# Substitutions in an antibody Fv against a TF-B3 domain-containing protein

The starting design is an antibody Fv with no well-defined position on its target, a TF-B3 domain-containing protein from Saliceae. All structures and binding effects described here come from computation rather than experiment.

Target sequence, possibly a single domain of the protein: MSVNMPKHLFEKKLSKTDIENRMSVPMKSLDAFRIPKGEHSKDFGVTDIHGKRWRFRYSTRKSDRHPKPVLSSGWIEFAKKRGLKVGDEVTFSVVGMKGAEDLELGIQARKKIKLFGEVFWSNPL

Starting design: VH: QVQLVQSGAEVKKPGASVKVSCKAFGYTFTDHDIHWVRQAPGQGLEWVGWIYPGDGETKYAQKFQGRVTMTRDTSISTAYMELSRLRSDDTAVYYCARSPKHTNFFLLVVWGQGTMVTVSS VL: DIQMTQSPSSVSASVGDRVTIACRASQDVSFLLNWYQQRPGKAPQLLIYAAVFLFSGVPSRFSGSGSGTDFTLTINSLQPEDFATYYCQQSKDYRVTFGGGTKLEIK

In silico complex, binder last:
Amino acid sequence: MSVNMPKHLFEKKLSKTDIENRMSVPMKSLDAFRIPKGEHSKDFGVTDIHGKRWRFRYSTRKSDRHPKPVLSSGWIEFAKKRGLKVGDEVTFSVVGMKGAEDLELGIQARKKIKLFGEVFWSNPL
Amino acid sequence: QVQLVQSGAEVKKPGASVKVSCKAFGYTFTDHDIHWVRQAPGQGLEWVGWIYPGDGETKYAQKFQGRVTMTRDTSISTAYMELSRLRSDDTAVYYCARSPKHTNFFLLVVWGQGTMVTVSS
Amino acid sequence: DIQMTQSPSSVSASVGDRVTIACRASQDVSFLLNWYQQRPGKAPQLLIYAAVFLFSGVPSRFSGSGSGTDFTLTINSLQPEDFATYYCQQSKDYRVTFGGGTKLEIK
């Protein structure tokens, strides 16, 4: 049996902007996302823990004084489908490679659960 | 079939330059970084640099900065590495290798067959 | 630059043995560590990427583990074709660096 454990690209606790508009991407994670020169975005596929494929757009906004990489297109649908709220956590991972061409990416989320002043995390969804 | 085919062996005198070619087959040449890696006889692997054929961006190992130039010709899907002011310790097999598509993962997936460059008096 | 240190530099082993090769990075490279196999007179070939994933066509007797700074390549039940030199390589930084290699020799 092959044991191909996911490798985390980044984890993020979601802000209000992340769940309502577009998710800002940590600058450290840019190592795995290259936008072709002369372009402002790249689409990529991710697979969730249920095997469903999602298509997210990774982009920078050229009109800003400082480029801010974000996930848009498809991200908001994912966040709504999973009922994600402010403070919930999302994890992006490498789960394999398609032939010699593309890395395969995965996504999972965990809901923040607060009981008696303590924080717990749901199982992935 | 994805393949990188390199130019033939070269024999050079100290002080000369060498230009090695790497022709790509079976994929979109402009979508993948091409790395150059050398190996002196009996020694390990040493990274020389990479080029992104899509825009010609290059990065070189500090040791080679000022002596190496990497270029490409997208019309014939070919990358080049030129090393100048050769010395005997530049004697090595020079490999080209391709990374995954549009990523800064810096993974060397497909390798050329290598080009022996011998520098001797 | 990120320094990569492999140990041992060489190892003698017999067909059927289990061999473990270590690779250590001078700073955190997360899981961005790859392994290559180089048979004598041949170009290197990708073996394992992202610390743990076997490249297409690589036998399941190969496995990788680790994260951060300490990584391991394990070969179970050595076969004659596994006698080669193995290199680790970090892909965290654009300035790619390799380990010094581990030569696996027949005992």

HC and LC mark the antibody's heavy and light chains, each numbered sequentially. Every trial modifies the working design, the best variant so far, and is compared with it.

## Trial 1: LC serine 30 to arginine, LC tyrosine 49 to leucine

Changing LC serine 30 to arginine in CDR-L1 and LC tyrosine 49 to leucine in the framework decreases predicted affinity. The pair adds a positive charge and removes an aromatic ring, but neither design is placed reliably enough to suggest which matters. The starting design stays.

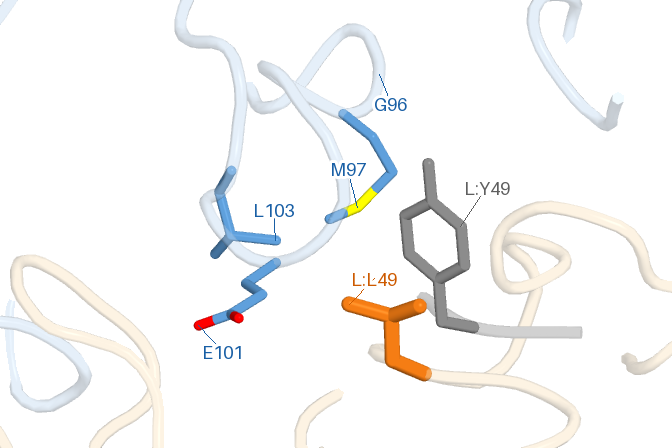
LC tyrosine 49 to leucine, with the old side chain gray, the new one orange, and target Gly96, Met97, Glu101 and Leu103 blue. Here and below, any dashes link polar atoms that lie close in one sampled model; the text counts only contacts that most of the models share.

## Trial 2: HC phenylalanine 105 to isoleucine

In CDR-H3, HC phenylalanine 105 to isoleucine leaves predicted affinity essentially unchanged. Both side chains are hydrophobic, and with the binding mode unresolved there are no contacts to compare. The substitution is not kept.

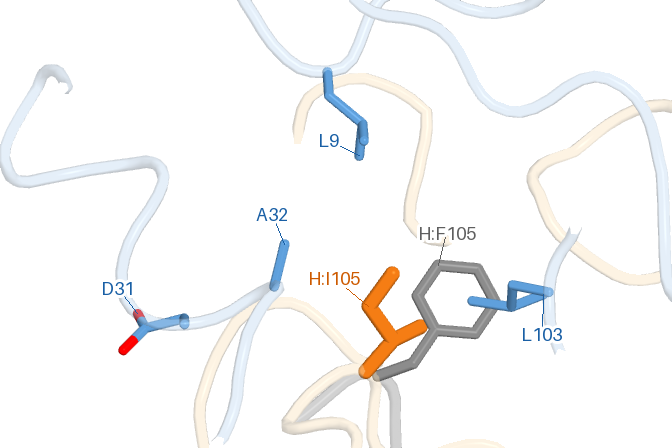
HC phenylalanine 105 to isoleucine, with target Leu9, Asp31, Ala32 and Leu103.

## Trial 3: HC histidine 32 to lysine, LC phenylalanine 53 to arginine

Together, HC histidine 32 to lysine in CDR-H1 and LC phenylalanine 53 to arginine in CDR-L2 are predicted to weaken binding. Two rings give way to flexible, positive side chains, but the uncertain placement offers no structural explanation. Both are dropped.

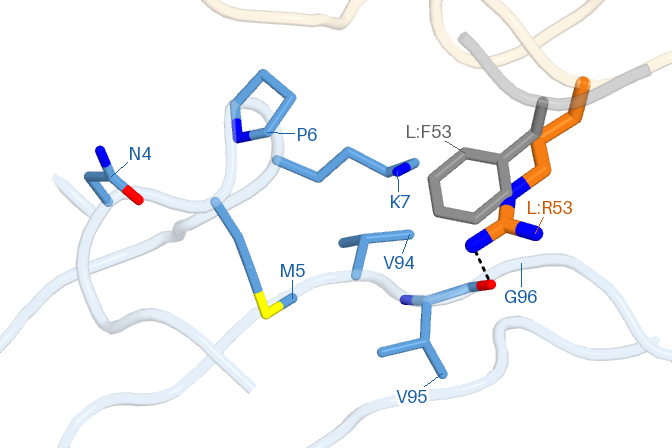
LC phenylalanine 53 to arginine, with target Asn4 through Lys7 and Val94 through Gly96.

## Trial 4: HC histidine 102 to isoleucine

With HC histidine 102 to isoleucine in CDR-H3, predicted affinity increases. The Fv now takes a definite position, in which HC Ile102 lies against target Ala32, Asp102, Leu103 and Leu105 and hydrogen-bonds through its backbone to that aspartate. These mostly nonpolar neighbours probably suit isoleucine better than a polar imidazole. This becomes the working design.

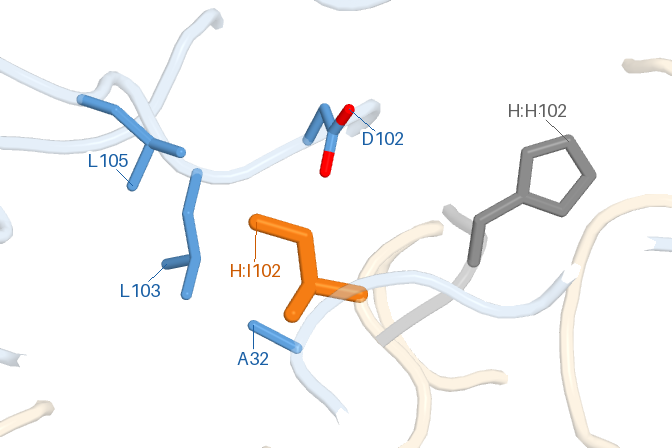
HC histidine 102 to isoleucine, with the old binder superimposed on the new pose beside target Ala32, Asp102, Leu103 and Leu105.

## Trial 5: HC lysine 101 to histidine, LC phenylalanine 55 to valine

Combining HC lysine 101 to histidine in CDR-H3 with LC phenylalanine 55 to valine in CDR-L2 sharply decreases predicted affinity. In the working design, HC Lys101 pairs its backbone with that of target Glu101 and rests on target Asp102, while LC Phe55 covers target Met97 and Ala100. The variant loses its defined placement and is discarded. Valine may be too short to cover that patch, though either substitution could be responsible.

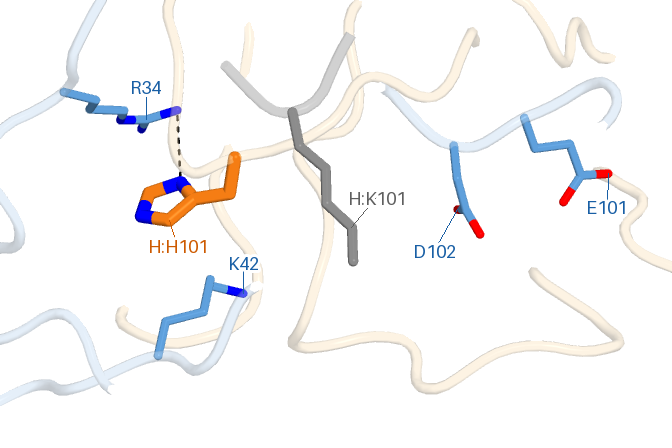
HC lysine 101 to histidine, with target Arg34, Lys42, Glu101 and Asp102.

## Trial 6: HC leucine 107 to phenylalanine, LC phenylalanine 53 to isoleucine

HC leucine 107 to phenylalanine in CDR-H3, alongside LC phenylalanine 53 to isoleucine, is predicted to weaken binding greatly. Beforehand, HC Leu107 only grazes target Met97, whereas LC Phe53 spreads across target Asn4, Lys7, Val94, Val95 and Gly96. Afterwards, the Fv cannot be placed reliably. Isoleucine may be a poor replacement for that flat ring, or the new phenylalanine may crowd CDR-H3. Neither is retained.

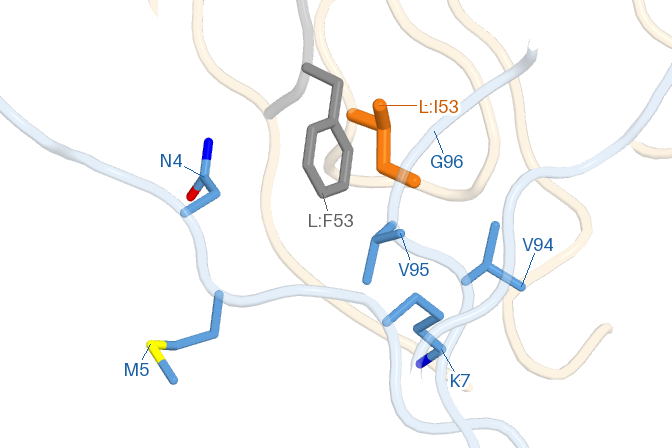
LC phenylalanine 53 to isoleucine, with target Asn4, Lys7 and Val94 through Gly96.

## Trial 7: HC aspartate 55 to asparagine, LC valine 52 to aspartate

Changing HC aspartate 55 to asparagine in CDR-H2 and LC valine 52 to aspartate in CDR-L2 brings a large increase in predicted affinity. Where HC Asp55 leaned on target Lys37, asparagine hydrogen-bonds to that residue's backbone. LC Val52 simply touched target Asn4 and Lys7; aspartate forms a salt bridge with the lysine and bonds through its own backbone to the asparagine. Better polar pairing plausibly explains the gain, even as HC Ile102 loses contact with target Leu103. The two effects cannot be separated, and both substitutions carry forward.

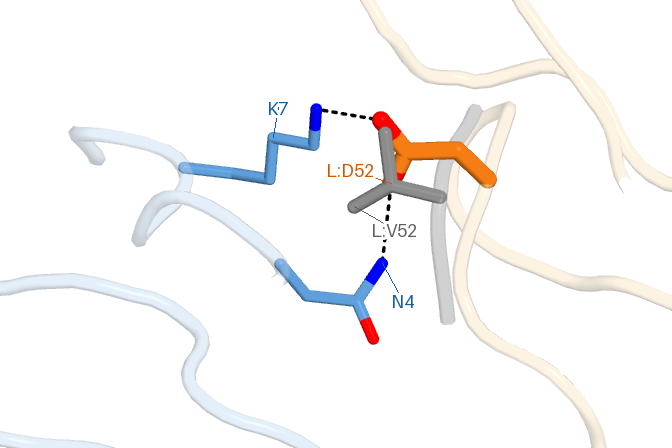
LC valine 52 to aspartate, with target Asn4 and Lys7.

## Trial 8: HC phenylalanine 105 to isoleucine, HC leucine 107 to valine

Within CDR-H3, HC phenylalanine 105 to isoleucine and HC leucine 107 to valine are together predicted to strengthen binding. Isoleucine keeps the ring's contact with target Leu103 and adds target Ala32, while valine stays against target Met97. HC Thr103 also gains a hydrogen bond to the backbone of target Ala32, so the smaller side chains may let the loop seat better. The isoleucine substitution was neutral in trial 2, but on a different background, so valine cannot take sole credit. Both enter the working design.

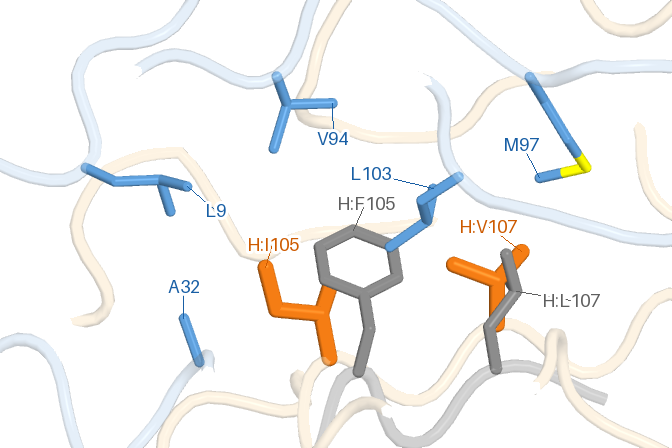
HC phenylalanine 105 to isoleucine and HC leucine 107 to valine, with target Leu9, Ala32, Val94, Met97 and Leu103.

## Trial 9: HC arginine 98 to leucine, HC proline 100 to alanine

With HC arginine 98 to leucine and HC proline 100 to alanine, both in CDR-H3, predicted affinity decreases steeply. HC Arg98 had a salt bridge with target Glu101 and a hydrogen bond to the backbone of target Ala100, and HC Pro100 sat against target Asp102 and Leu103. Leucine cannot supply those polar bonds and alanine is more flexible than proline, which may be why the variant has no settled orientation. The working design stands.

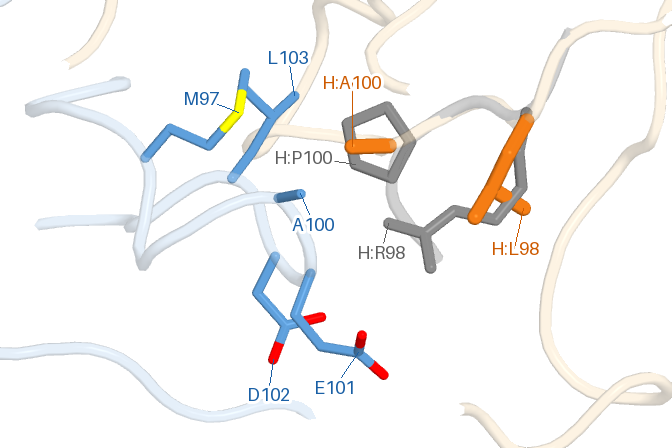
HC arginine 98 to leucine and HC proline 100 to alanine, with the variant overlaid on the earlier pose beside target Ala100 through Leu103.

## Trial 10: LC phenylalanine 31 to asparagine, LC aspartate 52 to glutamine

LC phenylalanine 31 to asparagine in CDR-L1, paired with LC aspartate 52 to glutamine, decreases predicted affinity. Asparagine still meets target Lys7 but lacks the ring's contact with target Val94. Neutral glutamine gives up the salt bridge to target Lys7 and merely brushes target Asn4, Met5 and Pro6. LC Phe53 also leaves target Asn4 and Lys7. New packing elsewhere against target Leu9 and Val94 apparently fails to compensate, and the pair is set aside.

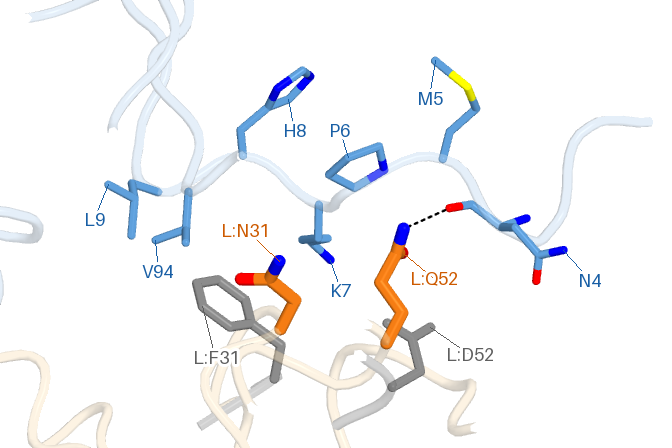
LC phenylalanine 31 to asparagine and LC aspartate 52 to glutamine, with target Asn4 through Leu9 and Val94.

## Trial 11: HC lysine 101 to histidine, LC tyrosine 49 to phenylalanine

The combination of HC lysine 101 to histidine and LC tyrosine 49 to phenylalanine is predicted to weaken binding. Phenylalanine preserves the packing against target Gly96, Met97 and Leu103 but, lacking a hydroxyl, loses the hydrogen bond to the methionine's backbone. Histidine trades lysine's partners, target Glu101 and Asp102, for target Arg34 and Lys42. Target Glu101 also loses its hydrogen bond with HC His32 and its salt bridge with HC Arg98, which bonds to its backbone instead. Losses on either chain could outweigh the new contacts, and neither substitution is kept.

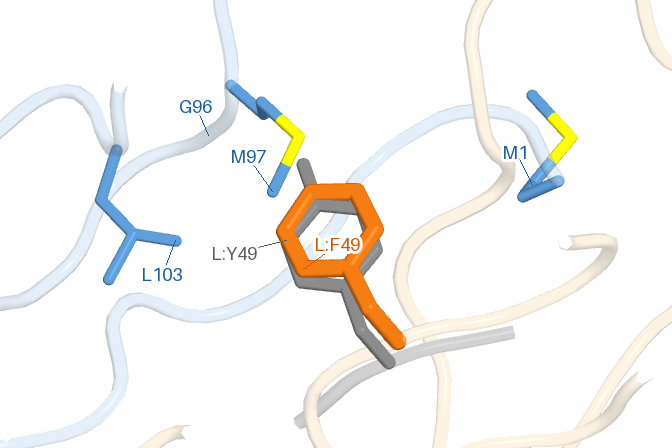
LC tyrosine 49 to phenylalanine, with target Gly96, Met97 and Leu103.

## Trial 12: HC asparagine 104 to aspartate

On its own, HC asparagine 104 to aspartate in CDR-H3 decreases predicted affinity. Asparagine hydrogen-bonds to the backbones of target Leu30 and Asp31, while its main chain pairs with target Ala32. Aspartate replaces these bonds with a main-chain bond to target Asp31 and a salt bridge to target Arg34. A carboxylate cannot donate hydrogen bonds as an amide does, and donation seems more valuable here than charge pairing. Asparagine stays.

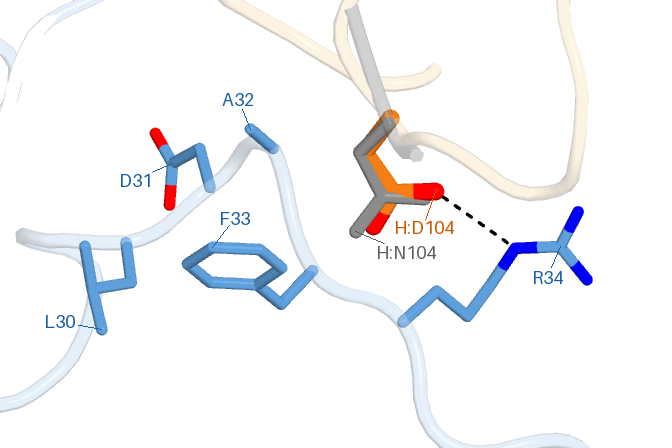
HC asparagine 104 to aspartate, with target Leu30 through Arg34.

## Trial 13: HC tyrosine 52 to methionine, LC phenylalanine 55 to arginine

HC tyrosine 52 to methionine in CDR-H2 and LC phenylalanine 55 to arginine are jointly predicted to weaken binding severely. Methionine retains the contact with target Pro36 and adds target Arg34. Arginine abandons the ring's contact with target Met97 and only skims target Ala100. In CDR-H3, HC Val107 also leaves target Met97, and HC Thr103 loses target Ala32 and Leu103. A charge beside that nonpolar methionine may unsettle the interface, although the heavy-chain substitution could contribute. Both are rejected.

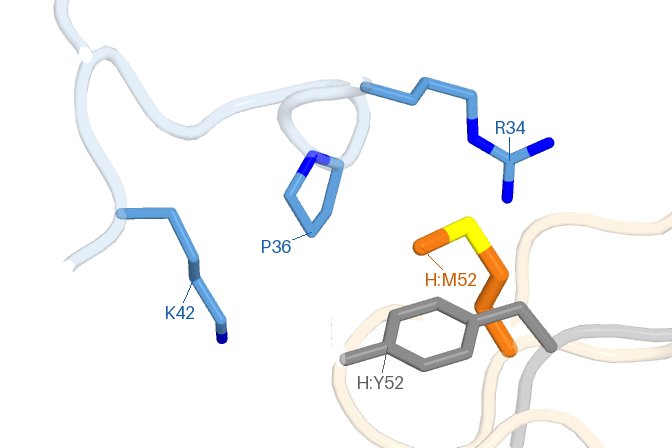
HC tyrosine 52 to methionine, with target Arg34, Pro36 and Lys42.

## Trial 14: HC valine 109 to tyrosine, LC alanine 50 to tryptophan

After HC valine 109 to tyrosine in CDR-H3 and LC alanine 50 to tryptophan in CDR-L2, predicted affinity decreases greatly. Tyrosine gains a hydrogen bond to the backbone of target Ala100 but loses valine's contact with target Met97. Where alanine scarcely reached target Lys7, tryptophan presses against target Val94, Gly96 and Leu103. The added bulk appears to displace neighbours: HC Pro100, HC Ile105 and LC Phe53 lose target Asp102, Leu103 and Val94, respectively. The working design is unchanged.

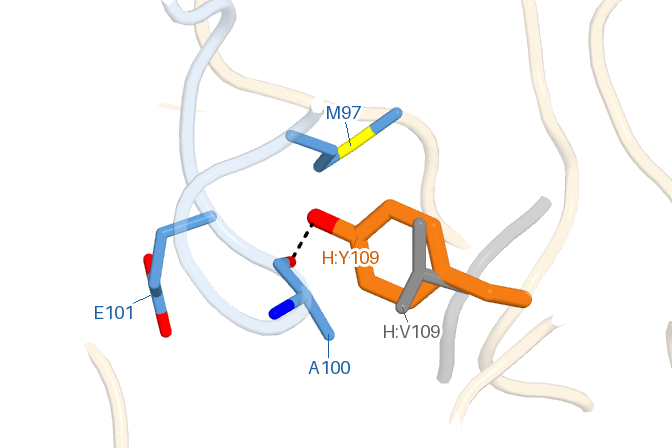
HC valine 109 to tyrosine, with target Met97, Ala100 and Glu101.

## The resulting design

The best variant is that of trial 8, carrying HC Asn55, HC Ile102, HC Ile105, HC Val107 and LC Asp52. Its predicted affinity is far above that of the start, and its modelled interface is well defined.

Final sequences: VH: QVQLVQSGAEVKKPGASVKVSCKAFGYTFTDHDIHWVRQAPGQGLEWVGWIYPGNGETKYAQKFQGRVTMTRDTSISTAYMELSRLRSDDTAVYYCARSPKITNIFVLVVWGQGTMVTVSS VL: DIQMTQSPSSVSASVGDRVTIACRASQDVSFLLNWYQQRPGKAPQLLIYAADFLFSGVPSRFSGSGSGTDFTLTINSLQPEDFATYYCQQSKDYRVTFGGGTKLEIK

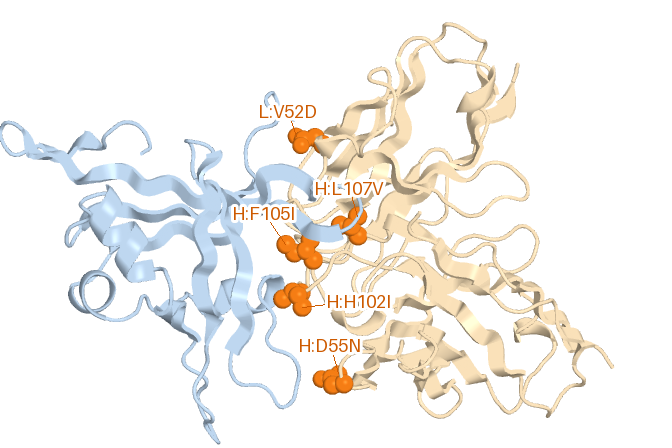
The whole final complex, with the target pale blue, the binder pale orange and side chains that differ from the start as orange spheres.

## What this target wants from a binder

The predictions favor compact hydrophobic side chains in CDR-H3, with HC Pro100, Ile105, Val107 and Val109 covering target Ala32, Met97, Ala100 and Leu103. Isoleucine is also preferred to histidine at HC 102, although its initial contacts do not persist in the final model. Aromatic rings at LC 31, 49, 53 and 55 cover target Lys7 and the strand from Val94 to Met97.

Around this packing, the models favor specific polar partners: an amide at HC 104 for the backbone of target Leu30 and Asp31, another at HC 55 for the backbone of target Lys37, and an acid at LC 52 for target Lys7. HC His32, Arg98 and Lys101 hold target Glu101, while HC Asp33, Trp50 and Tyr52 meet target Arg34 and Pro36.

The predictions argue against trading the HC 104 amide for an acid. On the less direct evidence of paired substitutions, they also disfavor removing the light-chain rings, breaking the salt bridges to target Lys7 and Glu101, and adding bulk at HC 109 and LC 50.